# Fitting a nanobody to an HNH domain protein

A binding site that mixes greasy and charged groups poses a double problem. Hydrophobic side chains reward close cover, while polar groups resist burial unless they receive a partner in place of water. The site considered here, on an HNHc domain containing protein, presents both kinds across helices and loops.

Target sequence: MQRPKHSYVRSPTLLRNAREIPCQHCGADDGTVVAAHANWGGGRGRSIKADDNLIASLCFLCHAELDQGKNMSKIDRQAMWVAAHLKTCSKLILLGLWPDKVPISALMATGLISD

Starting nanobody: QVQLQESGGGLVQAGGSLRLSCAASGNNYIIDAGGWYRQAPGKEREFVAGITGEGNTLYADSVKGRFTISRDNAKNTVYLQMNSLKPEDTAVYYCAVNLRSRSRGTPSKRYWGQGTQVTVSS

Predicted starting complex, target first:
């Protein structure tokens, strides 16, 4: 049997909980925080939706900076999102808001090795 | 140094209207996204409305249907139209904008206005 080309992680609970913590980029707790997926590539060459465990808690203006920061290189946008993602994962786990059945993101598992 | 010019505040009767403006000075900067926040005495600053460069908007629940955020790219300005004002809307209103330089390679940066008082009398 062949496995699917990809597997999806979907968790409405995780996405909802990500809105309940402050912005993990600027610290704002202003009621605008959303669960921002890693989809800065637009969908070009994509047939797969981003997994729900790959999210960063960002306020409206930080999310807009990520999506519309045309002066920012792809590498810089990815770095901004990854830093916020790692803080988001850590914060949700600390608060007991990471659902038990949702796998920890691969970036969290590997990205914490770097010095 | 970037300057934001806020205007349009003042004293108004309940049920009245005001329009706030926030303009970025100089030809060298573009507003990538903008928003309005407000702070009443003894309270924390709260989000009111936001608009992206593509025109997507977000409103606090307390102002939905009464306030409209818009932008004029030619004037490099963000507006907040405030209708059906209530005494609870009394606050200092701050614009917050993400500005980028027209120069290549400069990422956008967040700037805050100095604030304008809005007072709604009953």
């Amino acid at each position: 049997m062949q496995r699917p080309k990809h597997s999806y992680v979907r968790s409405p609970t995780l996405l909802r909980n990500a809105r309940e913590i402050p912005c993990q980029h600027c610290g704002a707790d202003d009621g605008t925080v959303v669960a921002a997926h890693a989809n800065w590539g637009g969908g070009r060459g994509r047939s797969i939706k981003a997994d729900d465990n790959l999210i960063a808690s960002l306020c409206f203006l930080c999310h807009a900076e990520l999506d519309q920061g045309k002066n920012m290189s792809k590498i810089d946008r990815q770095a901004m999102w990854v830093a916020a993602h790692l803080k988001t994962c850590s914060k949700l786990i600390l608060l007991g808001l990471w659902p038990d059945k949702v796998p920890i993101s691969a970036l969290m598992a590997t990205g914490l090795i770097s010095d | 140094q970037v300057q934001l010019q806020e205007s349009g505040g003042g004293l108004v009767q309940a049920g009245g209207s005001l329009r706030l403006s926030c303009a970025a000075s100089g030809n060298n900067y573009i507003i990538d996204a903008g928003g309005w926040y407000r702070q009443a005495p003894g309270k924390e600053r709260e989000f009111v409305a936001g608009i992206t460069g593509e025109g997507n908007t977000l409103y606090a629940d307390s102002v939905k249907g009464r306030f409209t955020i818009s932008r004029d790219n030619a004037k490099n300005t963000v507006y907040l139209q405030m209708n059906s004002l209530k005494p609870e809307d009394t606050a200092v209103y701050y614009c917050a904008v993400n500005l980028r330089s027209r120069s290549r390679g400069t990422p956008s940066k967040r700037y805050w206005g100095q604030g304008t008082q809005v007072t709604v009398s009953s």

All structures and binding effects described here are computational predictions, with no experimental measurement behind them. Residues are numbered sequentially along each chain, not by an antibody scheme. Target residues are labelled as such, and all others belong to the binder.

In the starting model, framework Y37 hydrogen bonds to target D30, while F47 and L58 rest on target T32 and F60. In CDR2, T52 meets target F60 and E54 meets target Q68. CDR3 reaches target L61 through N98 and R110, and target N71 through R100 and S101. Each round applies its replacements to the best design so far and is judged against it.

## CDR3 along target L61 and N71

Round 1. If the binder is edited by N56L + A96P + R100L, it is predicted to bind far less strongly. Beforehand, N56 grazes target F60, A96 grazes target L61, and R100 lies against target N71. Afterwards, no reliable binding arrangement emerges. Proline could disturb the strand leading into CDR3, and the leucines remove polar groups, but the three effects cannot be separated.

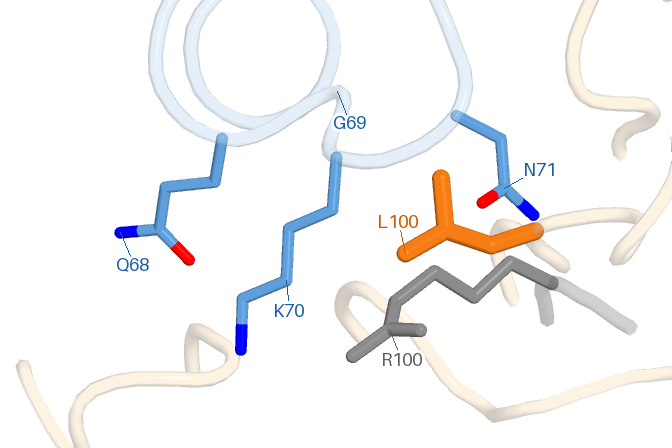
R100L near target Q68, G69, K70 and N71, with the old side chain gray, the new one orange and target residues blue. In every panel, a dashed line is a polar contact in that particular model; some don't hold up in repeat predictions, and the text doesn't count them.

Round 2. For the R100A + R110Y variant, the computed interface is far worse. R100 had leaned on target N71 and R110 on target L61, and the variant finds no dependable placement. Arginine offers a long hydrocarbon stem as well as a charge. Losing either stem, or either charge, might account for the result.

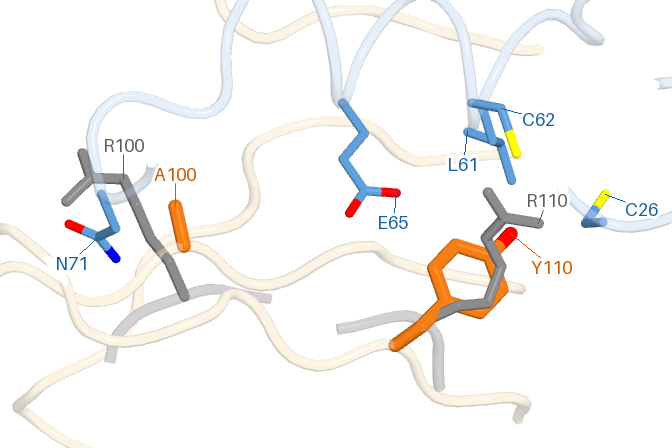
R100A and R110Y, overlaid on the earlier pose, with target C26, L61, E65 and N71.

Round 3. Calculations indicate that N98D strongly disfavors complex formation. N98 hydrogen bonds to the backbone of target L61, whereas the aspartate variant cannot be placed with confidence. The two side chains have nearly the same shape, which points to chemistry. Aspartate lacks the amide hydrogen bond donor and would bring a negative charge near target E65.

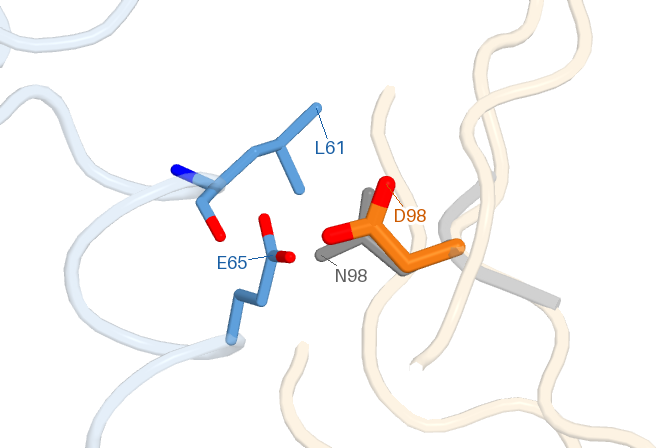
N98D, overlaid on the earlier pose, beside target L61 and E65.

## CDR2 near target F60 and Q68, and the flanks of CDR3

Round 4. The G50E + R100L + S103N variant is dropped, with far weaker predicted binding. G50 only brushes target F60, while R100 rests on target N71 and S103 just reaches it. With the replacements, the model settles on no credible complex. A carboxylate beside a phenyl ring is a plausible liability, though this round cannot single it out.

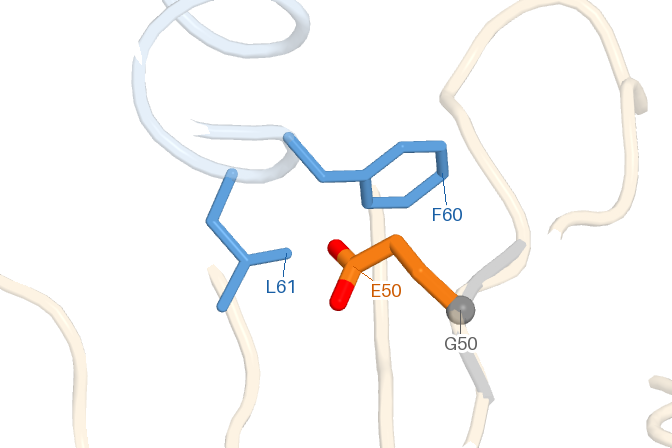
G50E, overlaid on the earlier pose, beside target F60 and L61.

Round 5. For P107Y, the computed verdict is neutral. P107 has no consistent partner, and the tyrosine settles against target M72. An aromatic ring suits methionine, yet the added contact brings no clear benefit, so proline stays.

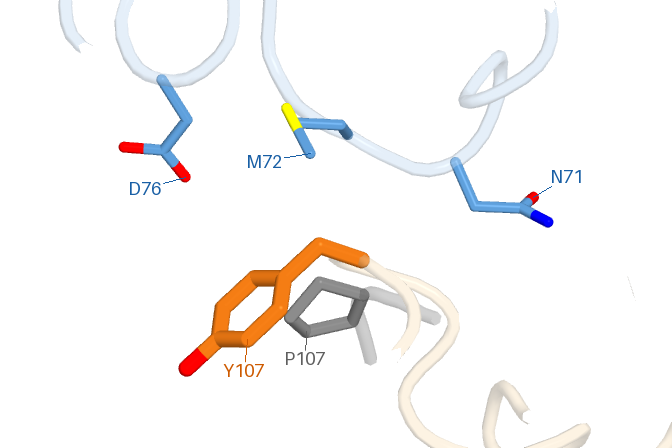
P107Y with target N71, M72 and D76.

Round 6. Edited by G50Y + T52L + T106L, the binder is expected to hold the target far less strongly. Originally T52 sits against target F60, G50 skims the same ring, and T106 skims target N71. The variant has no well-defined pose. Hydrophobic groups might seem natural partners for phenylalanine, but enlarging both CDR2 residues may leave it too little room.

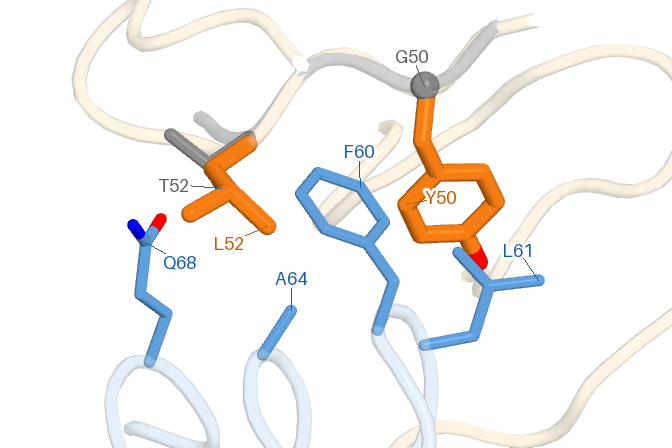
G50Y and T52L, overlaid on the earlier pose, with target F60, L61, A64 and Q68.

Round 7. With G50E alone, the modelled interface binds far worse. The glancing contact of glycine with target F60 gives way to an uncertain complex, so this replacement suffices to produce a loss like that of round 4. Since the tyrosine-containing variant also fares badly, crowding is a more general explanation than charge. The lack of a side chain probably leaves space for the target's ring.

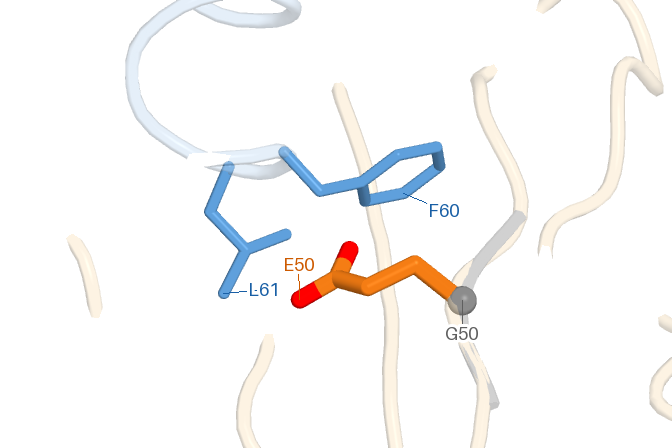
G50E as a single replacement, overlaid on the earlier pose, next to target F60 and L61.

Round 8. Calculations indicate that T106Q is about neutral toward complex formation. Threonine and glutamine both make only marginal contact with target N71, suggesting that either polar group mostly faces water. Elsewhere N98 nestles against target L61, without clear benefit. T106 is retained.

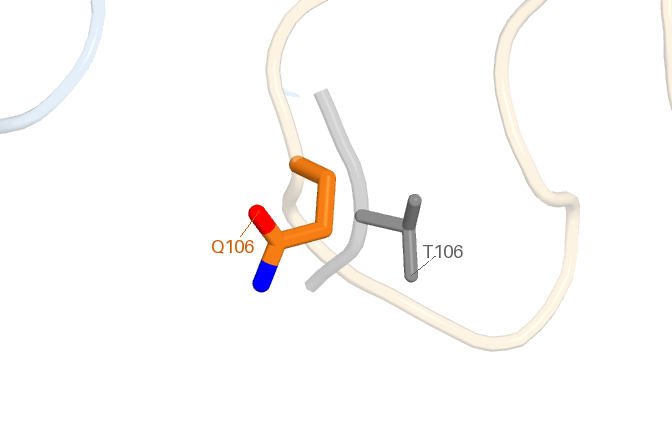
T106Q, with the old binder overlaid on the new pose and no target residue close enough to draw.

Round 9. The G53E variant is set aside, as it is predicted to bind far worse. G53 lightly touches target Q68, and with glutamate no trustworthy pose remains. Target K70 is nearby and might have offered a salt bridge, so the contacts do not explain the loss. One possibility is that another acid beside the binder's own E54 unsettles the loop.

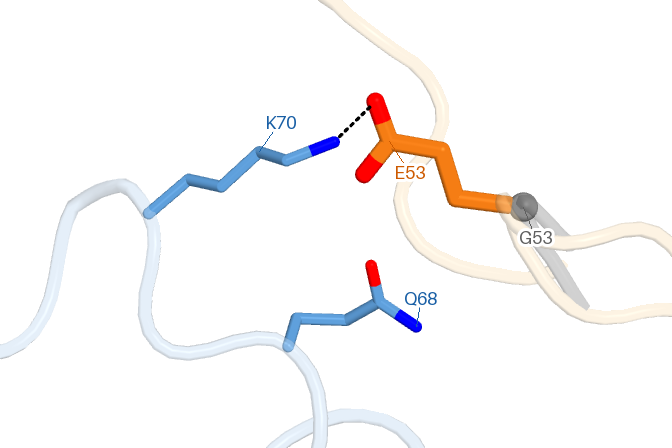
G53E near target Q68 and K70.

Round 10. For D32E + E54M + R110L, the predicted verdict is a large loss. Before the change, D32 grazes target Q68, E54 lies against it, and R110 covers target L61. Afterwards the binder's position is unresolved. Leucine against leucine looks reasonable, but it lacks arginine's reach and charge. With all three CDRs altered, no single cause can be assigned.

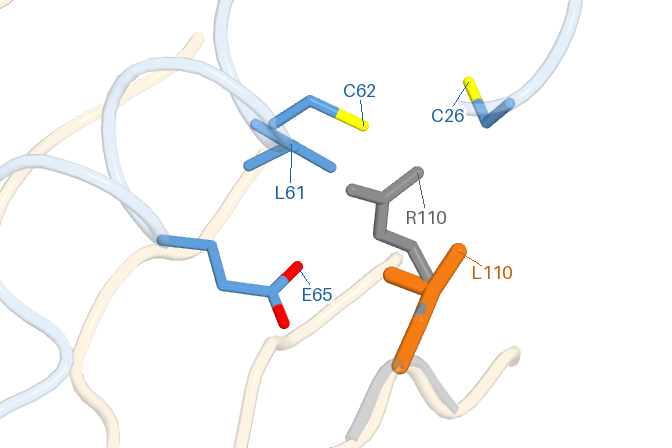
R110L, overlaid on the earlier pose, with target C26, L61, C62 and E65.

## Around target E65 and the K70 loop

Round 11. If the binder is edited by G53Y + S108G, it is predicted to bind more strongly, and this becomes the best design so far. Position 53 goes from brushing target Q68 to stacking against target K70, while position 108 gives up a faint contact with target E65. A tyrosine ring can cover the hydrocarbon portion of lysine, which may explain the gain. Glycine could also help CDR3 adjust, so the credit belongs to the pair. Evidently, size alone does not explain the result for G53E.

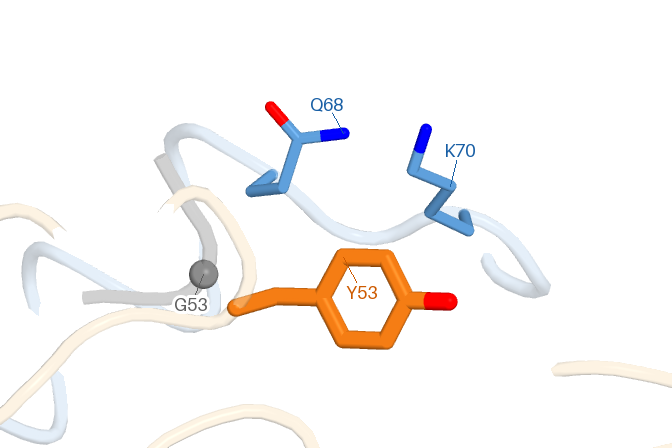
G53Y with target Q68 and K70.

Round 12. For the T52S + R100D + S101H variant, the predicted interface is better, and all three replacements carry forward. Position 52 trades contact with target F60 for a hydrogen bond to target Q68. Position 100 leaves target K70 and N71 and puts a negative charge near target E65. H101 only grazes target N71, where the backbone of S101 had made a hydrogen bond.

Meanwhile, D32 comes against target E65, another pairing of like charges, and hydrogen bonds to the backbone of target K70. The new hydrogen bonds may outweigh the repulsion. An improved combination does not show that each member helps.

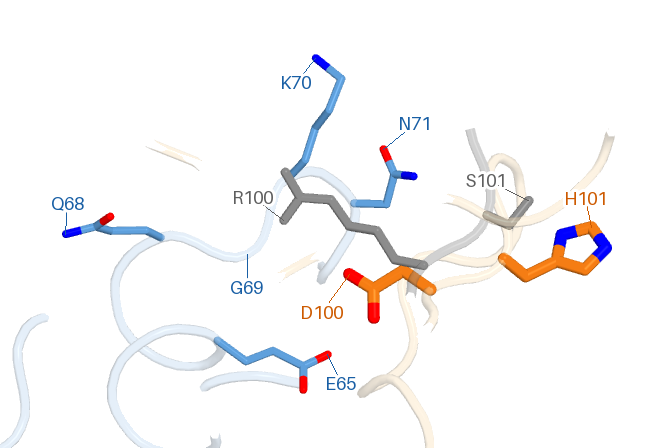
R100D and S101H with target E65, Q68, G69, K70 and N71.

Round 13. Calculations indicate that R104S leaves complex formation about unchanged. Both residues sit at the fringe of target N71. Removing a long, charged side chain to so little effect suggests that it is mainly exposed to solvent. R104 stays.

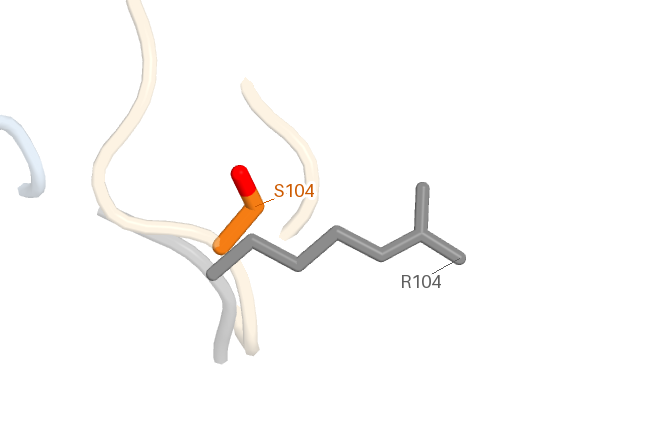
R104S, with no target residue close enough to draw.

Round 14. The G35L + D100N variant is discarded, with far poorer computed binding. G35 had just reached target L61, D100 had been close to target E65, and now no convincing complex forms. Asparagine should relieve the repulsion between the acids, so suspicion falls on leucine crowding the space by target L61. Neither replacement is tested alone, however.

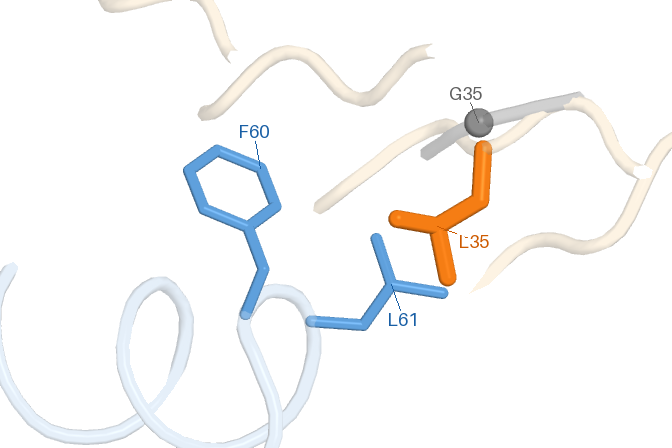
G35L, overlaid on the earlier pose, beside target F60 and L61.

Round 15. For H101P, the modelled verdict is neither gain nor loss. The faint contact of histidine with target N71 disappears. So do the hydrogen bond from N98 to the backbone of target L61, a backbone hydrogen bond between G105 and target S73, and the contact of P107 with target M72. The contacts do not explain why these losses cost so little. H101 is retained.

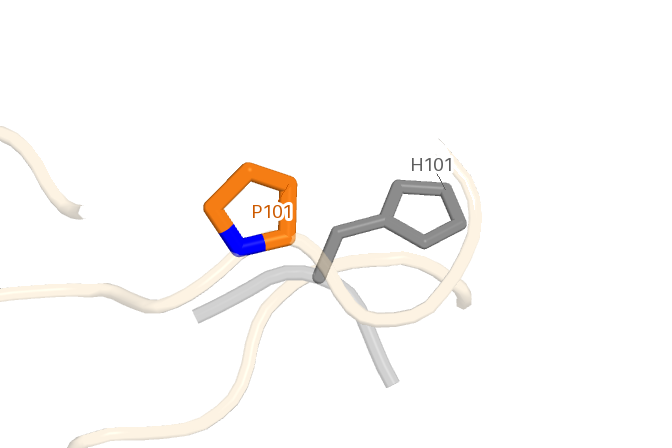
H101P, with no target residue near enough to draw.

Round 16. Edited by D100R, the binder is predicted to bind more strongly, making this the best design so far. Where aspartate faced target E65 with a like charge, arginine forms a salt bridge. It also lies against target E65 and M72 and hydrogen bonds to the backbone of target K70. Elsewhere, S52 and N56 close against target Q68 and R110 reaches target C26, although G105 loses its bond to target S73.

Complementary charge and greater reach probably explain the gain. This replacement restores the starting residue, which suggests that round 12 improves despite its aspartate, through T52S, S101H or both.

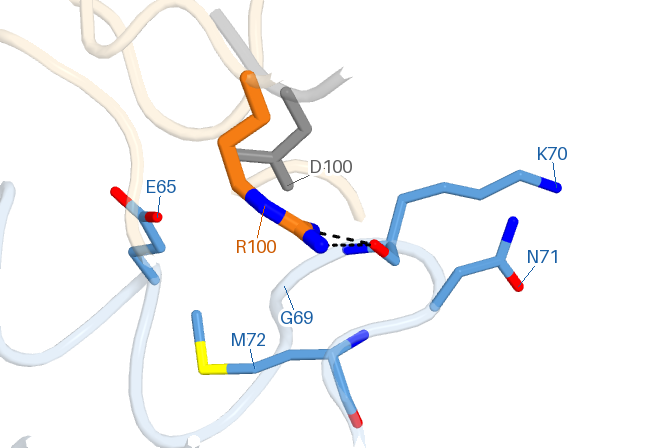
D100R with target E65, G69, K70, N71 and M72.

Round 17. For the G50I + N98K variant, the interface is computed to bind far worse. G50 had skimmed target F60, while N98 had hydrogen bonded to both target E65 and the backbone of target L61. The variant has no reliable pose. Lysine might pair with the glutamate, but it is longer than asparagine and cannot reproduce the amide's geometry. Isoleucine may equally crowd target F60, and either could be responsible.

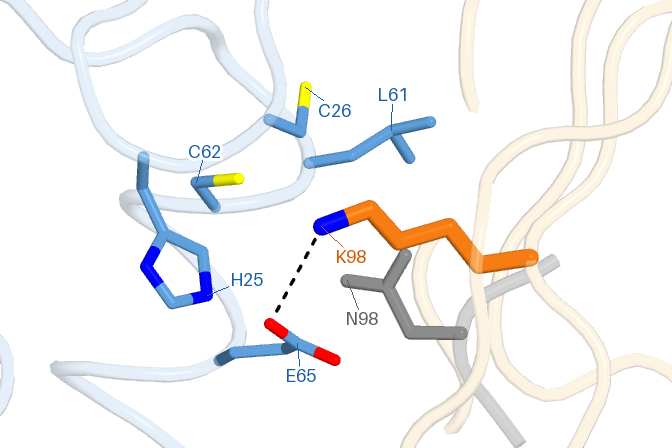
N98K, overlaid on the earlier pose, with target H25, C26, L61, C62 and E65.

## The assembled interface

The best design overall comes from round 16 and differs from the start by T52S + G53Y + S101H + S108G. It is predicted to bind far better than the starting nanobody, and its interface is modelled with confidence.

Final sequence: QVQLQESGGGLVQAGGSLRLSCAASGNNYIIDAGGWYRQAPGKEREFVAGISYEGNTLYADSVKGRFTISRDNAKNTVYLQMNSLKPEDTAVYYCAVNLRHRSRGTPGKRYWGQGTQVTVSS

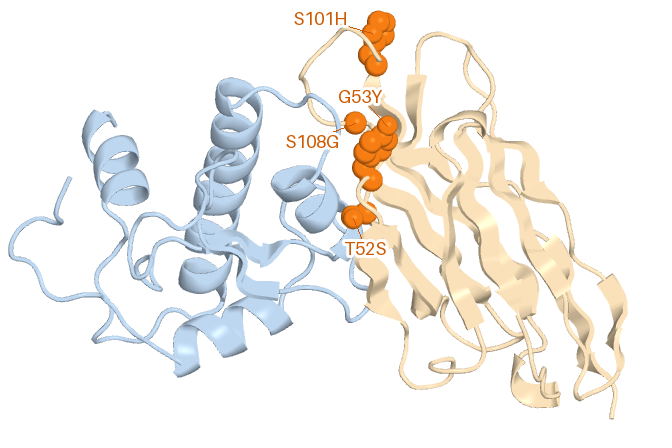
The whole final complex, with the target pale blue, the binder pale orange and side chains that differ from the start as orange spheres.

## What this target wants from a binder

The predictions favor close cover of the target's hydrophobic residues, with room left for them to fit. L58 covers target F60, A33 and R110 meet target L61, and P107 rests on target M72 and M80. In the framework, F47 lies on target T32 and Y37 hydrogen bonds to target D30, although neither is varied. Glycine is favored at position 50, where every variant with a larger residue fares badly, and more tentatively at position 35.

Target E65 is best served by a long cation at position 100 and a compact, neutral amide at position 98, with the G108 backbone adding a hydrogen bond. Target Q68 takes small polar partners, S52 and N56. Target K70 offers its hydrocarbon stem to Y53 and I30, and its backbone to D32 and R100. The evidence for Y53, S52 and G108 comes from combined replacements.

The predictions argue against acids at positions 50, 53 and 98, and prefer arginine to aspartate at 100. They also counsel caution in replacing R110, though it is never changed alone. The substitutions at 104, 106 and 107, like proline at 101, make little computed difference.